# Shaping a nanobody against an LTXXQ motif protein

The target, an LTXXQ motif family protein from Cyclobacteriaceae: MRKTLWISIYLFLFSLQAYAQRPGQQFDRQKLEDAKIAFISTRLDLSPEQAQKFWPLYNQYSNQREANLRKLAELNPRREANSISDSQAKDMIAKRFAVQRQMIDDEEKFVKEVASVISYEQILKLNGISRDFTRMLYQRQRGRVQQ

The starting binder, a 126-residue nanobody: QVQLVESGGGLVQAGGSLRLSCAVSGRTSDLLLMGWFRQAPGKEREFVAGIIVLVDYTYVADSAKGRFTISRDNAKNSVYLQMDSLKPEDTALYYCAAGRKAAAAGKDWEKYMDYWGQGTQVTVSS

Backbone model:
Amino acid sequence: MRKTLWISIYLFLFSLQAYAQRPGQQFDRQKLEDAKIAFISTRLDLSPEQAQKFWPLYNQYSNQREANLRKLAELNPRREANSISDSQAKDMIAKRFAVQRQMIDDEEKFVKEVASVISYEQILKLNGISRDFTRMLYQRQRGRVQQ
Amino acid sequence: QVQLVESGGGLVQAGGSLRLSCAVSGRTSDLLLMGWFRQAPGKEREFVAGIIVLVDYTYVADSAKGRFTISRDNAKNSVYLQMDSLKPEDTALYYCAAGRKAAAAGKDWEKYMDYWGQGTQVTVSS
Repeated sequence: MRKTLWISIYLFLFSLQAYAQRPGQQFDRQKLEDAKIAFISTRLDLSPEQAQKFWPLYNQYSNQREANLRKLAELNPRREANSISDSQAKDMIAKRFAVQRQMIDDEEKFVKEVASVISYEQILKLNGISRDFTRMLYQRQRGRVQQ
Repeated sequence: QVQLVESGGGLVQAGGSLRLSCAVSGRTSDLLLMGWFRQAPGKEREFVAGIIVLVDYTYVADSAKGRFTISRDNAKNSVYLQMDSLKPEDTALYYCAAGRKAAAAGKDWEKYMDYWGQGTQVTVSS
């Protein structure tokens, strides 16, 4: 159940990125990013000084995480995946583990860096706040489709 | 490019209610933040409530939490502040504001407001 929710959240975020990159849609992508900034900053109760220091760190971490999620997607064959040798499959599995370890290291580094700007209690809330934003955006999109 | 006109202020007894309205006109599709601020005599202007348009997330300052509600009506291009259980401390000039930027909006929504109304006076008598 919760793994399925996380997969849906990741797929929704990925789809929203692709939607924002359509011709003539660049300002919608910028508005999405600005709305996320406003939401997270408000929910974390960041001061202006904290926000100035927080956002460069969080953006760097988020870009790293996004890039690594794309790598994982390429290392996990889709439902209609082509035939691959057992040797190639073994290599892909090893690369998946390496990417996952890198993502853990990136998060640990982010936590250490951002702990000088915000509290550990705020850091613990961050993933939940990010999920809340995605859920609210998804709920709003569903409401528009049903109209 | 965007005009904001507040209405609904007035004199009210403590414990009473008022509903402020903000008519929004012009190029509203680019707006990201909308909000209400207030300034009491001799005090700095302070944030009261705001809304993040894209996701309809509402946020109310601690001083007004549980008593004030911000809402938006797309059909009328209007933003509202429902004020209940009013106190003499709520006496102030209330401003509607809107913005296109959201970077670092945390506790400082005011910094990212590009457009401001003229304000409407709310006076709460004891």

The site is mostly helical. It takes in the target's K31 to R43, a loop at D45 to S47, the helical P48, A51 and W55, and a distant stretch carrying F133, M136, L137 and R140. Numbering is sequential along each chain, with no antibody scheme applied.

All structures and binding outcomes here are predictions from a modeled interface, not measurements. Each trial is compared with the reference, the best design up to that point.

## Trial 1: Y to N at position 57

With N in place of this CDR2 tyrosine, the nanobody is predicted to bind much more weakly. Y57 lies against the target's F39, R43 and M136, bridging two parts of the site, whereas the variant cannot be placed reliably on the target. A short amide probably cannot stand in for that broad ring.

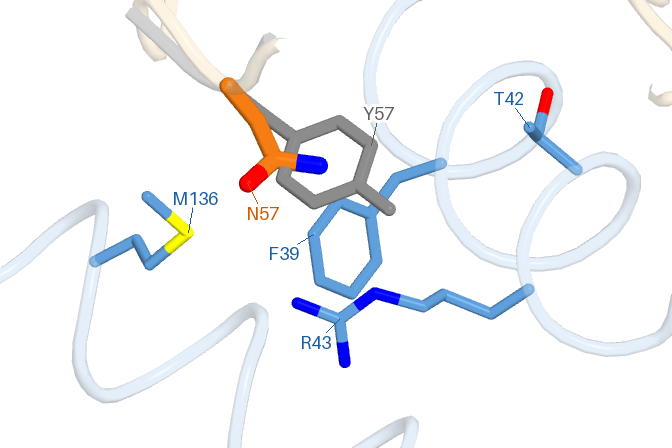
Y to N at binder position 57 near target F39, R43 and M136, with the old side chain gray, the new one orange and target residues blue. Each close-up shows one of several predicted models, with close polar atoms joined by dashes; the discussion ignores those that don't recur across predictions.

## Trial 2: Y to L at position 57

Predicted affinity falls steeply with leucine as well, and again no trustworthy binding mode emerges. Leucine is nonpolar, so hydrophobicity alone seems insufficient. Both replacements suggest that the target's F39, R43 and M136 need the reach and flat face of an aromatic ring.

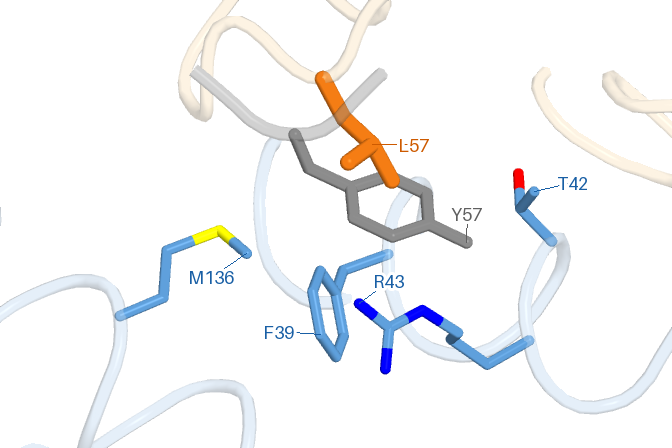
Y to L at binder position 57, with target F39, R43 and M136.

## Trial 3: V to W at position 55

Tryptophan at this CDR2 position is predicted to weaken binding greatly. V55 nestles against the target's hydrophobic F133, M136 and L137, but with W the model finds no convincing arrangement. The patch probably has room only for a compact side chain.

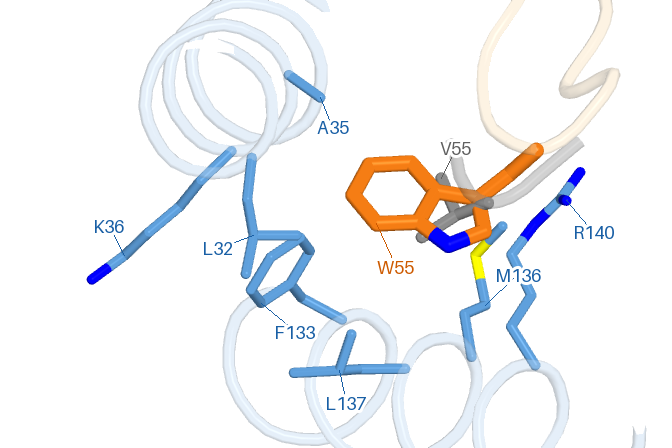
V to W at binder position 55, with target F133, M136, L137 and R140.

## Trial 4: A to G at position 102

Removing this CDR3 methyl group raises predicted affinity, and the variant becomes the reference. A102 rests on the target's D34, while G102 only grazes D34 and A38. Less contact does not itself explain a gain. Glycine may relieve crowding, or allow the loop a more favorable backbone shape.

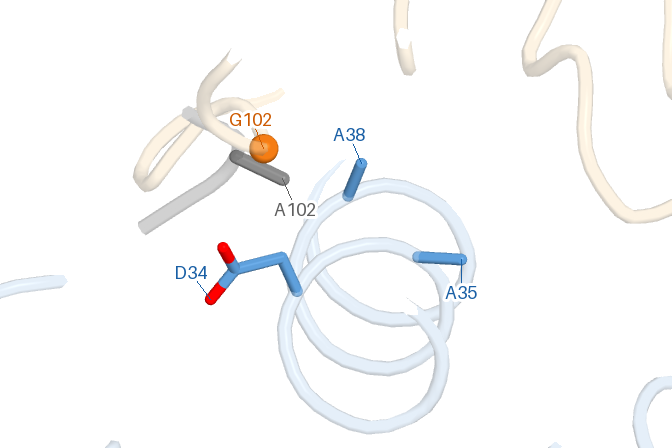
A to G at binder position 102, with target D34, A35 and A38.

## Trial 5: D to G at position 56

Predicted affinity holds about level, so the reference keeps its aspartate. D56, in CDR2, leans on the target's R140 and forms a salt bridge with it, whereas glycine just brushes M136 and R140. The ion pair apparently adds little overall, as often happens when water competes for the charges.

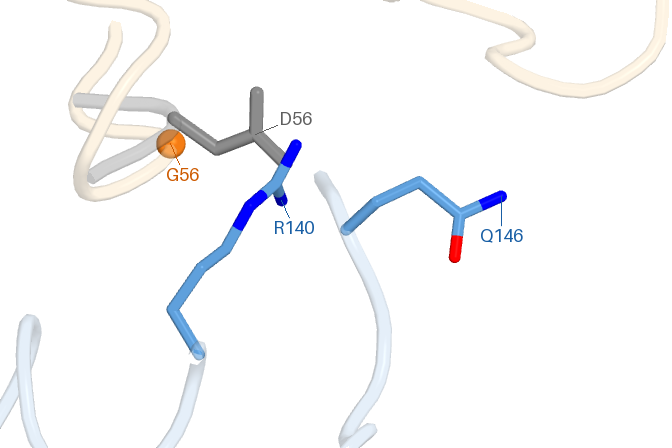
D to G at binder position 56, with target R140 and Q146.

## Trial 6: L to V at position 54 and G to L at position 102

This variant is predicted to bind more weakly and is set aside. In CDR2, L54 contacts the target's L32, A35 and L137. Valine keeps A35 and a backbone hydrogen bond to R140, but trades L32 and L137 for K31. L102 settles against the target's D34, and the binder's D56 stops packing against R140. Lost hydrophobic reach at 54 or renewed bulk at 102 could be responsible.

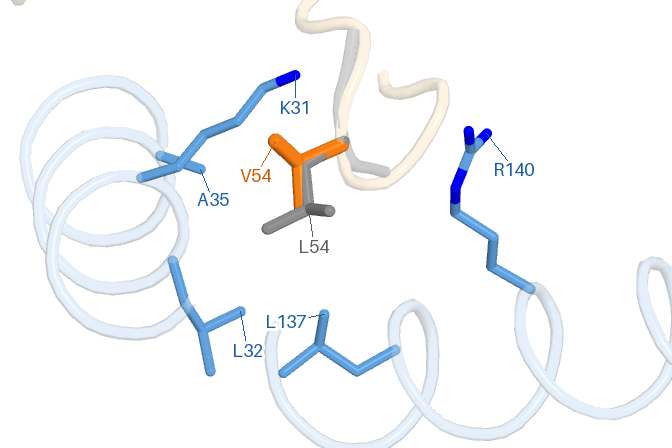
L to V at binder position 54, with target K31, L32, A35 and L137.

## Trial 7: G to I at position 106 and D to Y at position 108

Together these CDR3 changes are predicted to tighten binding, and both pass into the reference. G106 only skims the target's S41, T42 and L46, while isoleucine sits against T42 and makes a backbone hydrogen bond to it. D108 touches P48 alone, but tyrosine spreads across L46, S47 and P48, and aromatic rings often pair well with proline.

Nearby, the binder's K101 gains contact with D34, A103 a backbone hydrogen bond to S41, and A104 contact with P48. The loop seems better seated as a whole, though neither change can be credited alone.

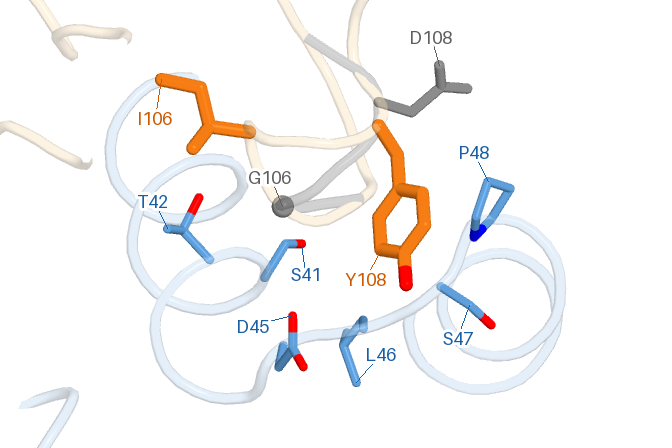
G to I at binder position 106 and D to Y at 108, with target T42, L46, S47 and P48.

## Trial 8: S to E at position 29 and I to R at position 52

Predicted affinity drops sharply, and the reference stands. S29, in CDR1, makes a backbone hydrogen bond to the target's K31, and I52, in CDR2, lies on A38 and F39. The variant has no dependable placement. Forcing a long, charged arginine onto that nonpolar surface is the likelier problem, but the glutamate may contribute.

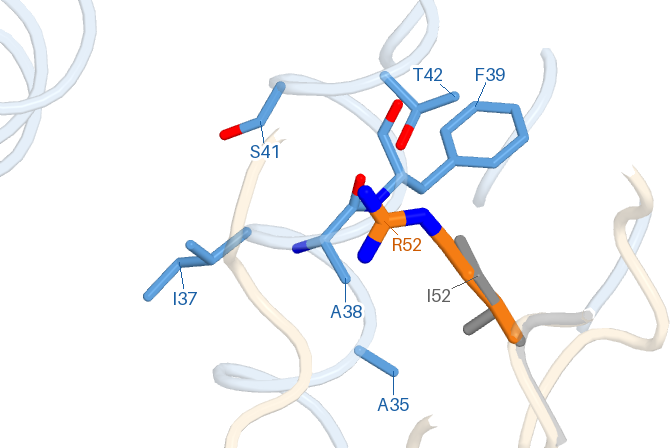
I to R at binder position 52, with the variant laid onto the earlier design's pose beside target A35, A38 and F39.

## Trial 9: I to G at position 106 and Y to N at position 108

The pair lowers predicted affinity and is not kept. Glycine gives up the packing and hydrogen bond at the target's T42, and asparagine holds P48 without reaching L46 or S47. The contacts that the binder's K101, A103 and A104 gained in trial 7 also vanish. This supports a role for large side chains here, again without separating the two positions.

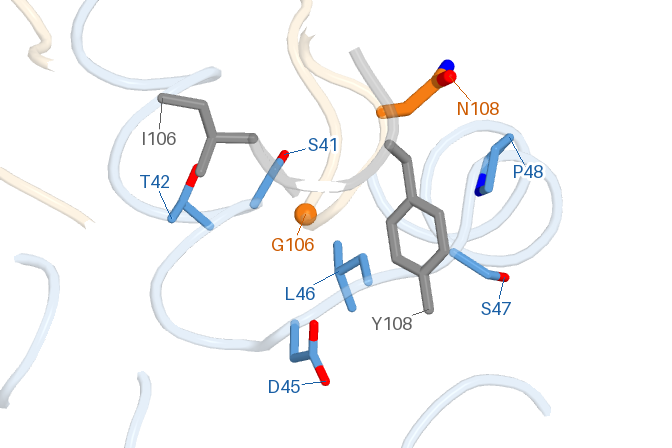
I to G at binder position 106 and Y to N at 108, with target T42, L46, S47 and P48.

## Trial 10: Y to L at position 59 and A to V at position 104

The variant is predicted to bind about as tightly as the reference, which stays. Leucine in CDR2 meets the target's T42 just as tyrosine does. In CDR3, V104 keeps alanine's contact with P48 and adds S47 and a backbone hydrogen bond to T42, while the binder's L32 picks up A38. However, K101 leaves D34, and A103 and I106 lose their hydrogen bonds to S41 and T42. Gains and losses appear to cancel.

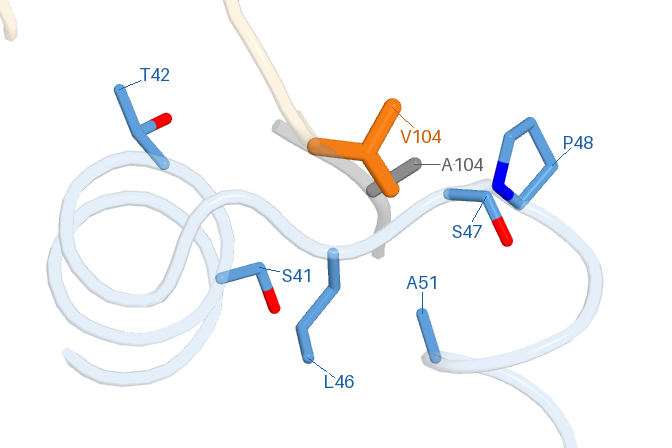
A to V at binder position 104, with target T42, S47 and P48.

## Trial 11: A to D at position 105 and Y to S at position 112

These CDR3 changes bring a large fall in predicted affinity and are dropped. A105 sits against the target's D45 and shares a main-chain hydrogen bond with L46. Aspartate loses both and lies on P48 instead, while S112 gives up tyrosine's faint touch on P48. The binder's K101, A103 and A104 lose their trial 7 contacts, although A104 gains a backbone hydrogen bond to S41.

Repulsion between the new aspartate and the target's D45 plausibly displaces the loop, but losing the ring at 112 could matter too.

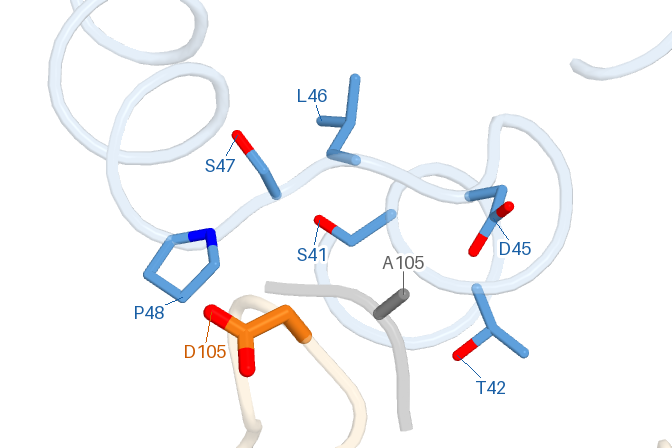
A to D at binder position 105, with target D45, L46 and P48.

## Trial 12: Y to F at position 112

Removing the hydroxyl leaves predicted affinity essentially unchanged, and tyrosine stays. F112 lies more fully against the target's P48. The binder's L32 and A103 gain contact with A38, and A104 a backbone hydrogen bond to T42. In exchange, V55 leaves L137, K101 leaves D34, and A103 loses its bond to S41. The hydroxyl seems dispensable, and these peripheral contacts look exchangeable.

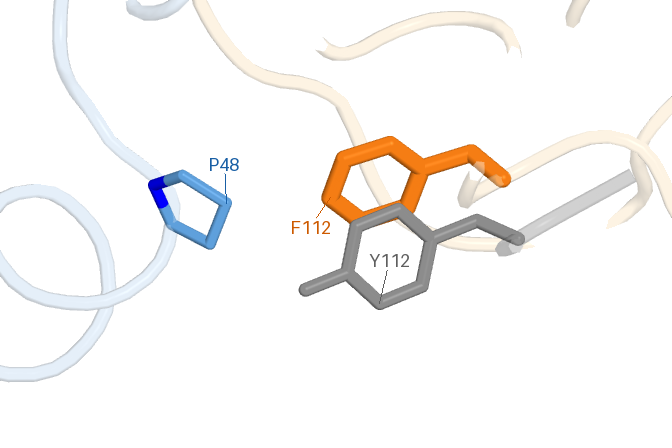
Y to F at binder position 112, with target P48.

## Trial 13: L to R at position 54 and Y to R at position 108

With both arginines, the nanobody is predicted to bind far more weakly, and neither is retained. The modeled complex becomes too uncertain to read contacts from. L54 had covered the target's L32, A35 and L137, and Y108 its L46, S47 and P48. Both surfaces are largely nonpolar and probably a poor home for a charge, though the cost cannot be divided between them.

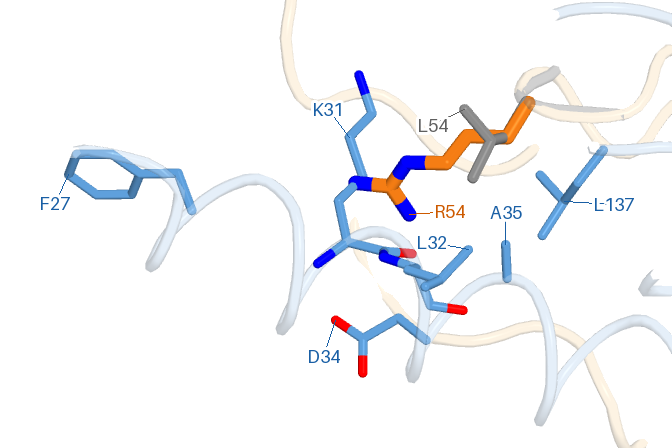
L to R at binder position 54, with the variant laid onto the earlier design's pose beside target L32, A35 and L137.

## Trial 14: S to W at position 29 and G to W at position 102

Predicted affinity falls, so the reference is unchanged. W29 keeps the backbone hydrogen bond to the target's K31 and reaches F27. W102 finds no lasting partner, whereas glycine lightly touches I37 and A38. The binder's L32, L54 and A104 gain contacts, but K101 leaves D34, I106 loses its bond to T42, and K107 its salt bridge with D45.

Bulk at 102 may unsettle CDR3. That would fit glycine outperforming alanine, though neither leucine nor tryptophan is tried alone.

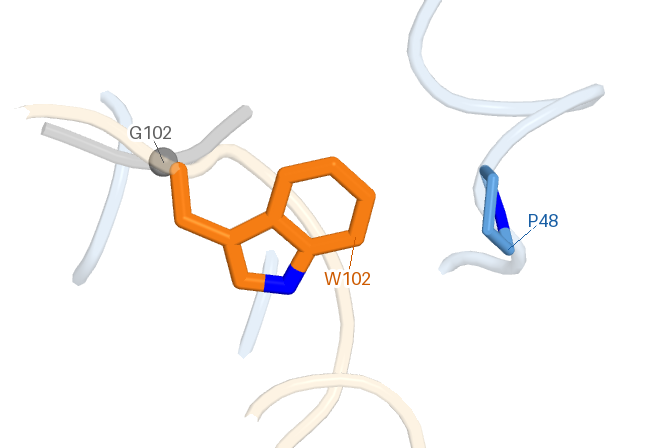
G to W at binder position 102, with target P48.

## Trial 15: W to F at position 109

This CDR3 change makes little difference to predicted affinity, and the reference keeps tryptophan. Both rings rest on the target's A38, so the smaller one appears to cover what matters.

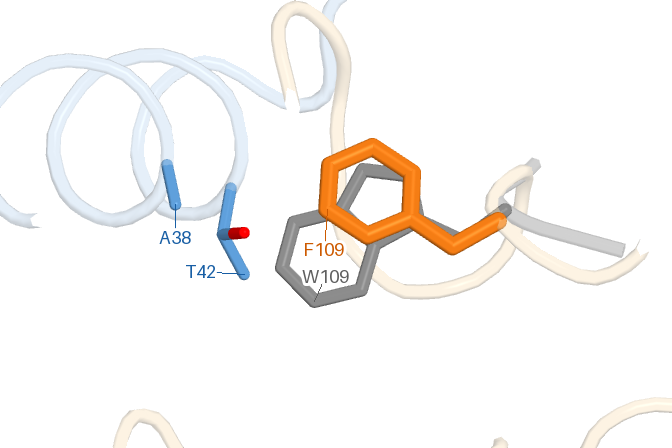
W to F at binder position 109, with target A38 and T42.

## Trial 16: A to S at position 103 and K to M at position 111

The nanobody is predicted to bind more tightly, and both CDR3 changes join the reference. S103 makes the same backbone hydrogen bonds to the target's S41 and W55 as alanine. K111 has no persistent partner, but methionine lies against P48, and the binder's Y57 also gains contact with T42. Added nonpolar cover for the proline is a reasonable explanation, although serine may share the credit.

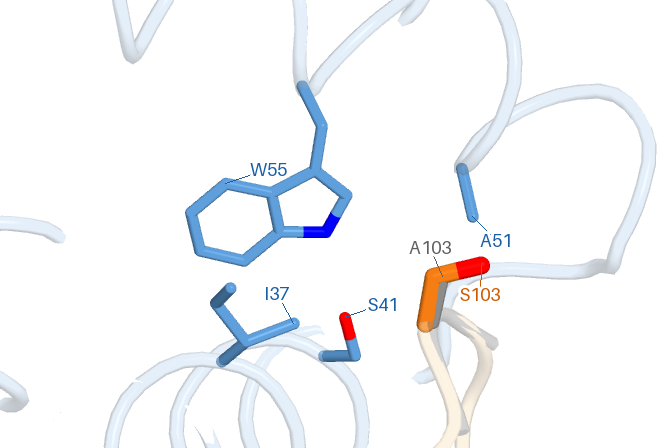
A to S at binder position 103, with target I37, S41, A51 and W55.

## Trial 17: R to Y at position 100

Tyrosine at this CDR3 position is predicted to bind more weakly, so arginine stays. Neither residue makes sustained contact with the target, leaving the result unexplained by the interface. An indirect effect on loop shape is possible.

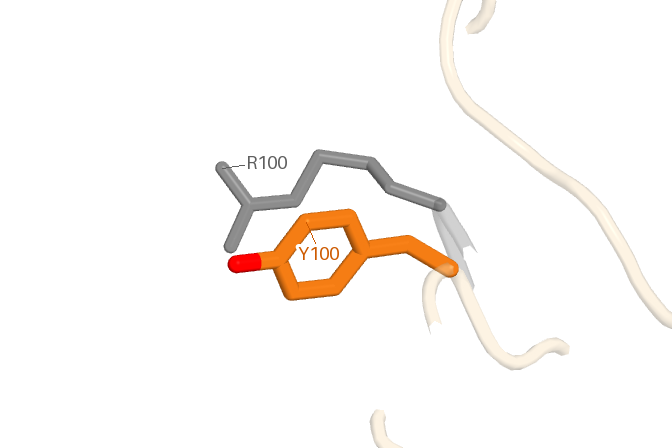
R to Y at binder position 100, with no target residue close enough to draw.

## The final design

The best design comes from trial 16: QVQLVESGGGLVQAGGSLRLSCAVSGRTSDLLLMGWFRQAPGKEREFVAGIIVLVDYTYVADSAKGRFTISRDNAKNSVYLQMDSLKPEDTALYYCAAGRKGSAAIKYWEMYMDYWGQGTQVTVSS

It is predicted to bind much more tightly than the start, with a confidently modeled interface. All its changes lie in CDR3: A to G at position 102, A to S at 103, G to I at 106, D to Y at 108 and K to M at 111.

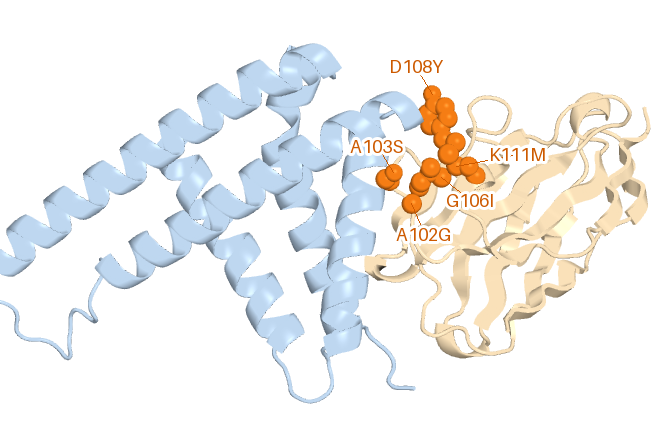
The final complex, with the target pale blue, the binder pale orange and side chains that differ from the start as orange spheres.

## What this target wants

The predictions favor a hydrophobic CDR2 anchor: tyrosine at 57 across the target's F39, R43 and M136, and compact valine at 55 against F133, M136 and L137. They also support keeping I52 on A38 and F39, and L54 on the target's L32, A35 and L137, though that evidence comes from paired changes.

In CDR3 they favor glycine at 102 and, again from paired changes, alanine at 105 beside D45, isoleucine at 106 on T42, and tyrosine at 108 and methionine at 111 around P48, with serine at 103. R100 is worth keeping despite its lack of steady contact. The salt bridge from D56 looks optional, and phenylalanine serves at 109 or 112.

The predictions argue against shrinking 57 or putting a large ring at 55. More tentatively, they warn against bulk at 102, an acid next to the target's D45, and arginine on its nonpolar patches.